# Nanobody substitutions against a bacterial relaxase/mobilisation nuclease domain-containing protein

The target was a bacterial relaxase/mobilisation nuclease domain-containing protein.

Target sequence: MDILTQKRITDNGDGAGYFRHCVNYVYKDKLEPGEKLILTKGYGVCDTNPKYTYTQMYGVKEYFGKTGDNPVMHLVVSFDKNKVFDSITACNLTEIIAQHLRKNYQVITAVHYENQGGSLYHAHFVVNTVDIYNGKLYHSGIYELGQLAIFIHNLTGNFCKTEIKYEDPTK

Starting nanobody, numbered sequentially along the chain: DVQLQASGGGSVQAGGSLRLSCVASQNISRFLAMGWYRQVPGSQRERVALIFRRGTNYAGSVEGRFTISRDNAKNSIYLQMNNLKPEDSAVYYCRAFTSDGYWGQGTQVTVSS

This is the structural model for those sequences.
């Protein structure tokens, strides 16, 4: 079973801190034992330096006046370890999902290795939810998460469970 | 718009072999991936094999028996199916991925014991 997780923050009100945290986490600026950063890749944004990635995404938010809570979407796809057990497959699947998700948005992605539960490879997608052409915010509800899970299911041939996890980045 | 034409299905006895072909209407080097999926009546389509720009991936039930390959000059992918089993009987569909997925028409594979 694959798992599509949307990570959210609702209780601390620090949208700028959360946005920076999400970008830094994609680059795996802090590794735990047994964790590896496999690949980072940007779509409409720099993918070699988290400071440049953040600055470019923030620049789009600033241009359209969307710098308030710095709207961001953080998605994680945890691939079934019995179906995806090599980094090349994980990276290729991540690119297909990113190109489907991206549309008119900047996306920074990474593939992390972490042998946890039913997964070895975790694909992270941090999306600047401000459309680069018209500045409209991406609508991210339960329906849209479900549609993405259907796309992933059809791509991998595995049932894709959805979940929402709330984070406190200060803990 | 991408059109995909699958062929090579048929009937074969268990232990036999078949080769499926899928021809695309566009240059397949522009695709992120292509692959084969299969469906039995009353079930969802399942992934059989994917071929990426670099690398391949197989369903566990077909690994070691099936081989996916690509010929960019012919705008085609192939599925060589060896040591076929009755459980491999299904309609096989070719698929191509860009920012979305495109399906070909199915080709029937029937494996009799």

Every effect described here rests on how a prediction model scored the interface, so structures and outcomes alike were computed rather than measured.

## Round 1: D100L

D100L, in the nanobody's CDR3, left computed binding essentially unchanged. The binder's Asp100 had only grazed the target's His100 and Phe151, and leucine made no consistent contact with the target. A hydrophobic side chain helps mainly when it can be buried, and this one apparently found nothing to settle against. The starting design remained the template, the leading design on which each new substitution was made and against which it was judged.

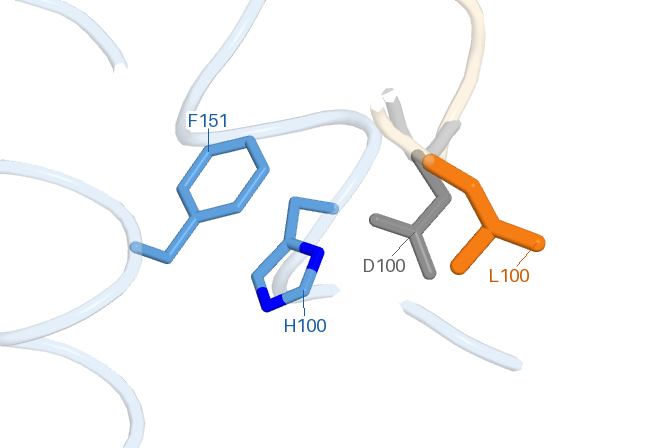
D100L near the target's His100 and Phe151, with the old side chain in gray, the new one in orange and target residues in blue. Dashes in these pictures mark polar contacts in a single prediction; the text follows the consensus of the predictions, so the two can differ.

## Round 2: F52I

With F52I in CDR2, computed binding went down sharply. Phe52 had rested against Asn92, Leu93 and Ile96 on a helical stretch of the target, whereas the isoleucine variant could not be placed reliably. Isoleucine is also hydrophobic, but it is shorter and branches close to the backbone, so it probably could not replace the broad face of the ring. Phe52 stayed.

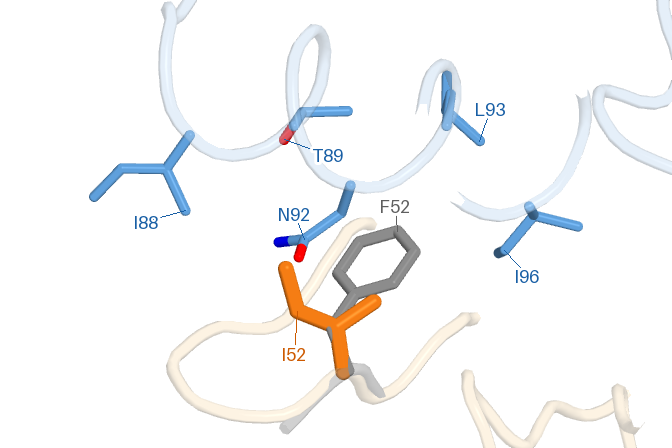
F52I laid onto the template's pose, beside target Ile88, Thr89, Asn92, Leu93 and Ile96.

## Round 3: S99L

The CDR3 substitution S99L was inferior by the score. The binder's Ser99 had hydrogen-bonded through its backbone to the target's His100. Leucine kept that bond and added a contact with the target's Gln99, so the contacts did not explain the decline. The substitution was dropped.

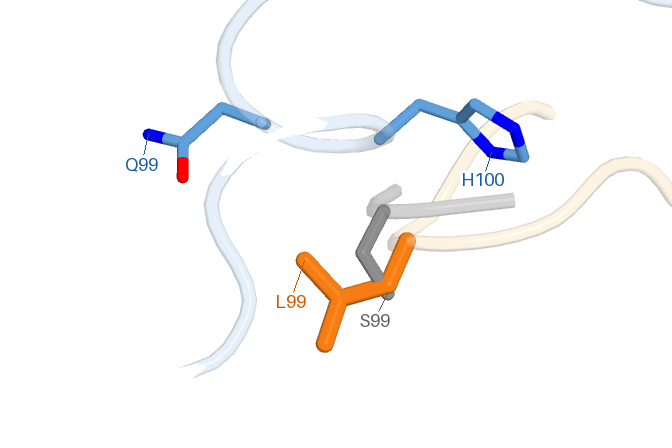
S99L with the target's Gln99 and His100.

## Round 4: R54D

Computed binding went up with R54D in CDR2. Arg54 had used its backbone to hydrogen-bond to the target's Asn92, while aspartate made that link through its side chain. A short polar group may suit the asparagine amide better than a long, flexible arginine does.

The neighbouring contacts shifted too. The binder's Phe52 lost touch with the target's Leu93 and Ile96 and now lay against Thr89 and Asn92. The R54D design became the template.

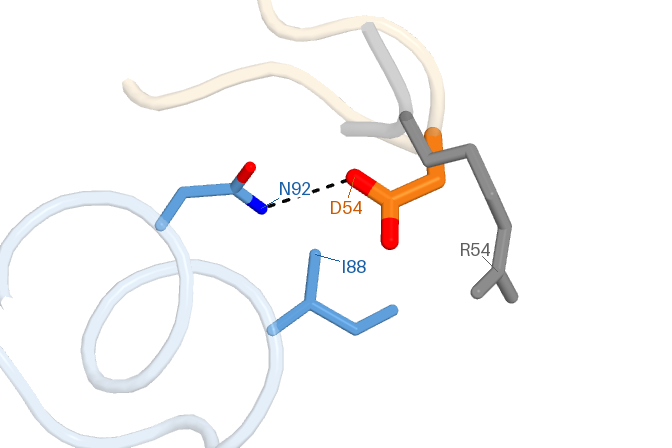
R54D with the target's Ile88 and Asn92.

## Round 5: L32W

L32W, in CDR1, proved far inferior by the score. Leu32 had nestled against the target's Glu95, Ile96 and Gln99, and with tryptophan there was no dependable binding arrangement. Leucine can meet both a hydrophobic residue and the carbon stems of polar ones, while a large, rigid indole may have been too bulky for the same space. The template kept Leu32.

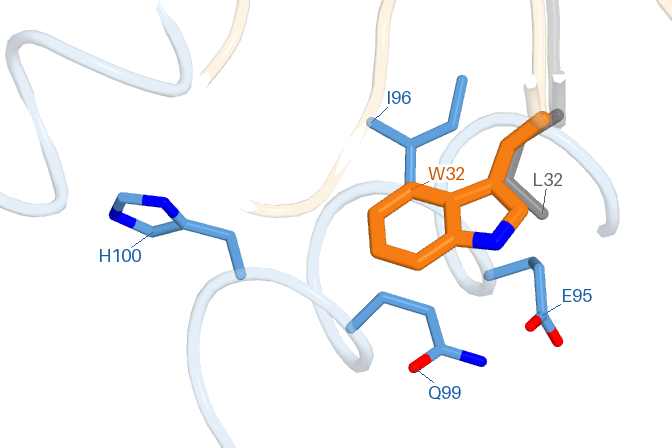
L32W with the target's Glu95, Ile96, Gln99 and His100.

## Round 6: N57E

N57E in CDR2 sent computed binding steeply down. Both asparagine and glutamate lay against the target's Thr89, so no lost contact accounted for this. One possibility is that the added negative charge was unwelcome near the target's Asp86, although Lys83 was also in the vicinity and the extra length could have mattered as well. Asn57 was retained.

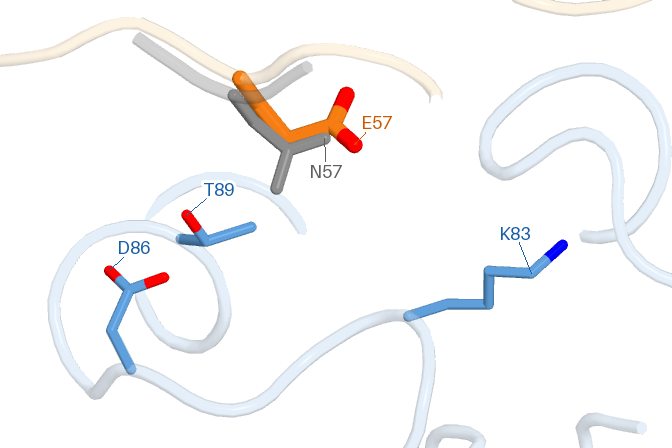
N57E with the target's Lys83, Asp86 and Thr89.

## Round 7: D54N

D54N made no appreciable difference to computed binding. Asparagine hydrogen-bonded to the target's Asn92 just as aspartate had. The two are nearly the same size and each can accept a hydrogen bond, which suggests that the gain in round 4 did not depend on a negative charge. A short polar side chain seemed sufficient, and Asp54 stayed in the template.

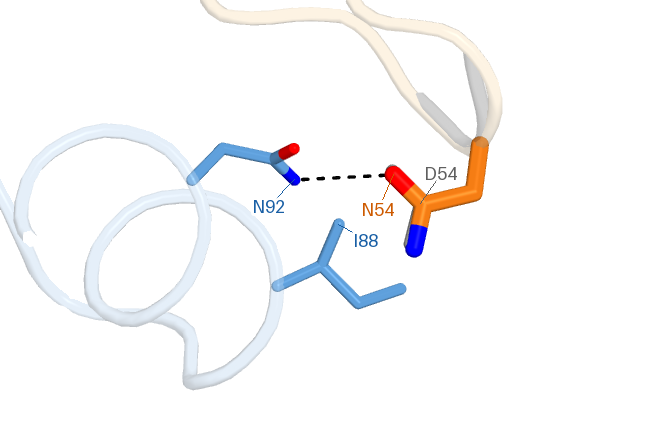
D54N with the target's Ile88 and Asn92.

## Round 8: S99L

On the template carrying Asp54, S99L again lowered computed binding. Leucine touched the target's Gln99, but this time the backbone hydrogen bond to the target's His100 disappeared. So did a bond that the binder's Asp100 made to the same histidine in this template.

Those losses may have contributed, but they were unlikely to be the whole story, since leucine had also fared worse in round 3 with the backbone bond intact. A small polar residue may simply suit this part of the loop better. Ser99 was kept.

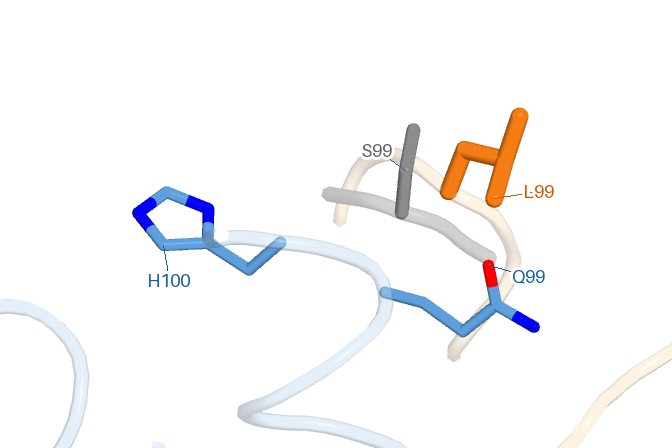
S99L in the Asp54 background, with the target's Gln99 and His100.

## Round 9: F52V

Computed binding fell a long way with F52V. The template's phenylalanine covered the target's Thr89 and Asn92, but the valine variant had no trustworthy placement. Valine is even shorter than isoleucine and probably could not span that surface. It was discarded.

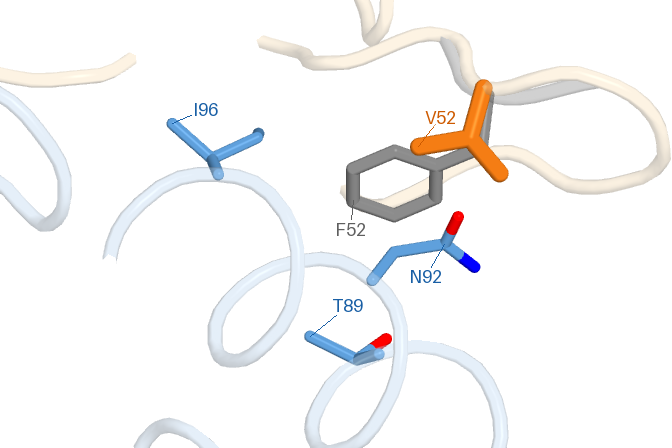
F52V laid onto the template's pose, beside target Thr89, Asn92 and Ile96.

## Round 10: F52M

F52M was also much inferior by the score. Methionine still reached the target's Asn92 but gave up phenylalanine's contact with Thr89. Its flexible chain offers comparable length without a wide, flat face, so reach alone appeared to be insufficient. The template was unchanged.

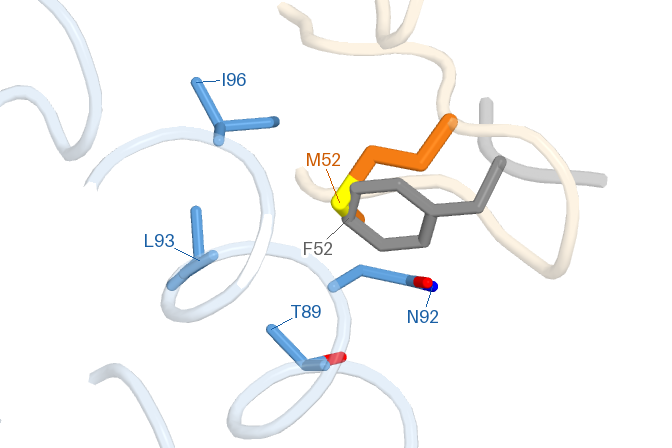
F52M with the target's Thr89, Asn92, Leu93 and Ile96.

## Round 11: F52T

F52T brought a large drop in computed binding. Where phenylalanine had met the target's Thr89 and Asn92, threonine left the docking uncertain. Its hydroxyl could in principle pair with either polar residue, but any such benefit apparently failed to make up for the missing ring. Threonine was not adopted.

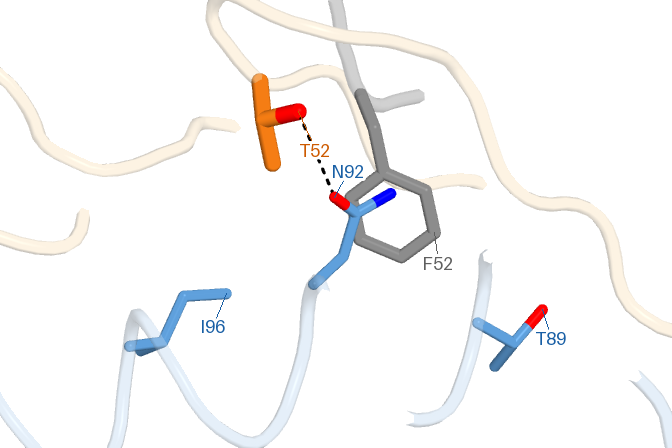
F52T with the target's Thr89, Asn92 and Ile96.

## Round 12: F52Y

The F52Y variant came out far inferior by the score. Although tyrosine preserved the ring that had lain against the target's Thr89 and Asn92, the model could not settle on a convincing complex. The only chemical difference was a hydroxyl at the tip, which may have lacked room or a hydrogen-bond partner. An aromatic ring was not enough in itself, and Phe52 remained.

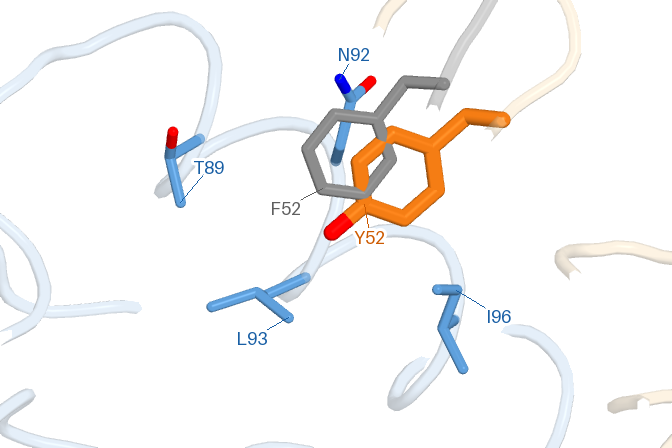
F52Y with the target's Thr89, Asn92, Leu93 and Ile96.

## Round 13: L32M

With L32M, computed binding went down, though less drastically than with tryptophan. Methionine touched the same target residues as leucine, namely Glu95, Ile96 and Gln99, so the contacts gave no clear reason. An unbranched chain has more freedom to lose on binding and might fill the space less snugly. Leucine was kept.

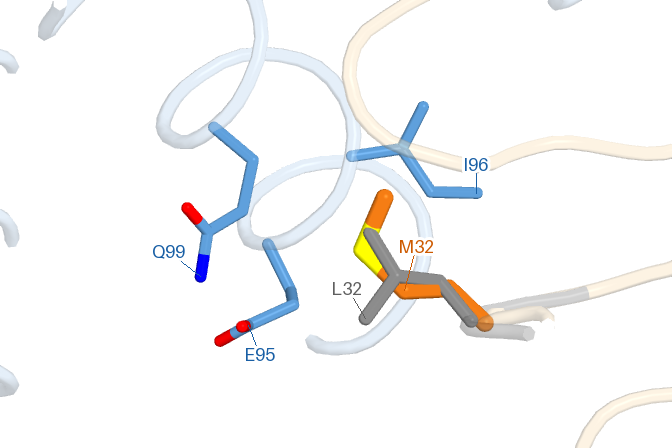
L32M with the target's Glu95, Ile96 and Gln99.

## Round 14: F52H

F52H cut computed binding heavily. No reliable arrangement emerged to replace the one with phenylalanine against the target's Thr89 and Asn92. Histidine is flat but smaller and more polar, and together with tyrosine it suggested that the site favored a wholly nonpolar ring. It was set aside.

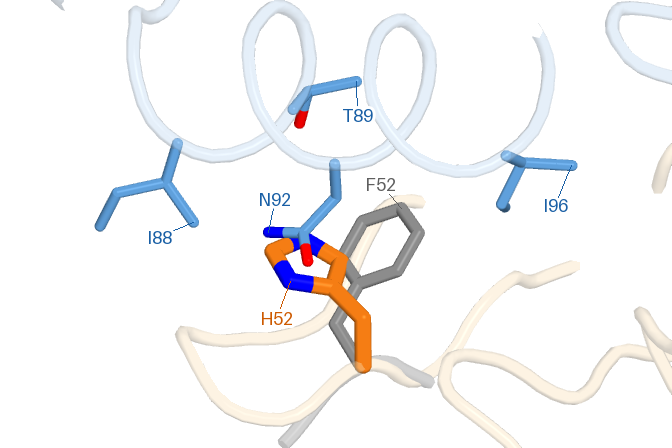
F52H laid onto the template's pose, beside target Ile88, Thr89, Asn92 and Ile96.

## Round 15: F52G

Computed binding dropped markedly with F52G. Glycine removed the entire side chain that had met the target's Thr89 and Asn92, and the nanobody's position became uncertain. The lost surface was a likely cause, and a more flexible CDR2 backbone may have added to it. The template stayed as it was.

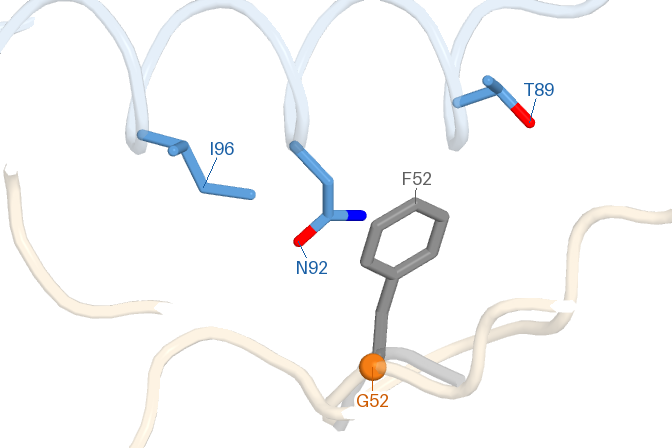
F52G laid onto the template's pose, beside target Thr89, Asn92 and Ile96.

## Round 16: F52L

By the score, F52L was greatly inferior. Phenylalanine's fit against the target's Thr89 and Asn92 again gave way to a complex that could not be modelled with confidence. Leucine is nonpolar and branches at the same carbon as phenylalanine, so the result pointed to the ring's size and flatness mattering beyond hydrophobicity. Phe52 was carried forward.

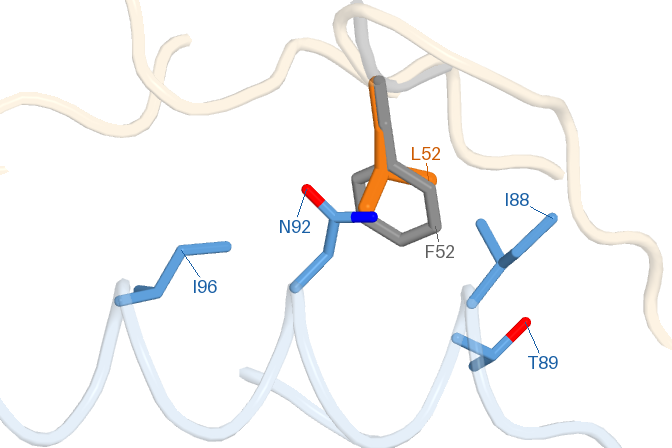
F52L laid onto the template's pose, beside target Ile88, Thr89, Asn92 and Ile96.

## Round 17: F97W

F97W, in CDR3, raised computed binding substantially. Phe97 had contacted the target's Ile96 and Leu155, and tryptophan kept both while extending to Phe151 and Asn154. The larger indole probably covered this mostly hydrophobic patch, formed by two helical stretches, more completely.

Framework contacts changed as well. The binder's Tyr37 came to rest against the target's Leu155, and the binder's Arg47 gained a hydrogen bond to the backbone of the target's Lys83. Meanwhile, the binder's Arg95 lost its packing against the target's Asn154 while keeping its hydrogen bond there, and the binder's Asp100 lost its bond to the target's His100. Those losses were evidently affordable, and the design with Asp54 and Trp97 became the template.

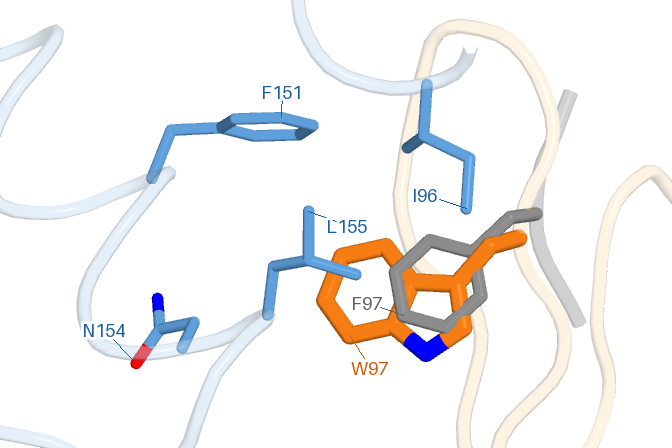
F97W with the target's Ile96, Phe151, Asn154 and Leu155.

## Round 18: L32I

L32I was about level with the template by the score. Isoleucine maintained leucine's contacts with the target's Glu95 and Ile96 but no longer reached Gln99. That suggested the Gln99 contact was dispensable here, provided the side chain remained compact, branched and hydrophobic. With nothing gained, Leu32 stayed.

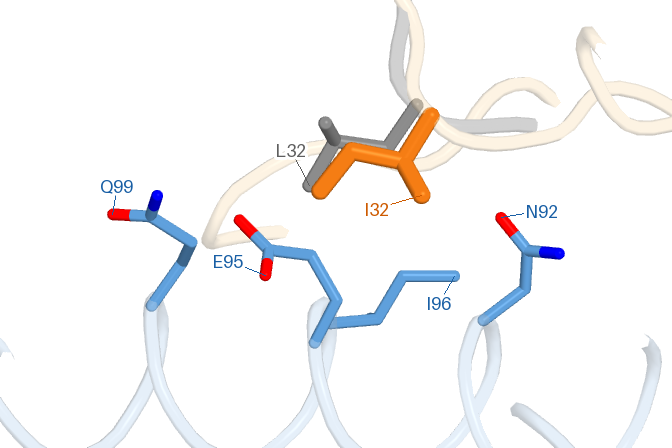
L32I with the target's Asn92, Glu95, Ile96 and Gln99.

## The resulting design

The best design overall carried R54D and F97W. It was far superior to the starting nanobody by the score, and its interface was predicted with confidence.

Final sequence: DVQLQASGGGSVQAGGSLRLSCVASQNISRFLAMGWYRQVPGSQRERVALIFRDGTNYAGSVEGRFTISRDNAKNSIYLQMNNLKPEDSAVYYCRAWTSDGYWGQGTQVTVSS

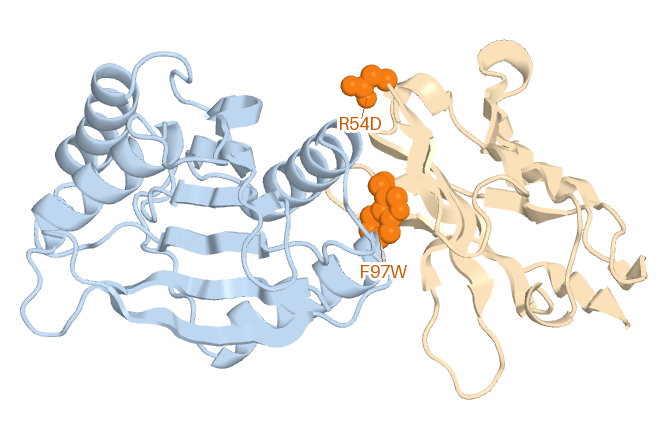
The whole final complex, with the target in pale blue, the binder in pale orange and the side chains that differ from the start as orange spheres.

## What the predictions favor against this target

The predictions favor a binder that covers the target's helical surface from Thr89 to His100 along with the patch around Phe151 and Leu155. That calls for two different aromatics in the nanobody. Tryptophan at 97 spans the target's Ile96, Phe151, Asn154 and Leu155 and gave the largest computed gain. Phenylalanine at 52 lies over the target's Thr89 and Asn92, and every replacement tried, even tyrosine, was far inferior.

Around those rings, smaller side chains are preferred. Binder position 32 suits leucine or isoleucine against the target's Glu95 and Ile96, and position 54 suits aspartate or asparagine as a partner for the target's Asn92. Asn57 and Ser99 each did better than the one alternative tried. The binder's Tyr37, Arg47 and Arg95 supply modelled hydrogen bonds to the target backbone at Lys83 and from Asn154 to Thr156, although they were never varied and their individual worth is unknown.

The predictions argue against replacing Phe52 and against tryptophan or methionine at 32, glutamate at 57 and leucine at 99, while leucine at 100 offered nothing. Extra hydrophobic bulk is favored only where the target has a matching surface to receive it, as it did opposite position 97.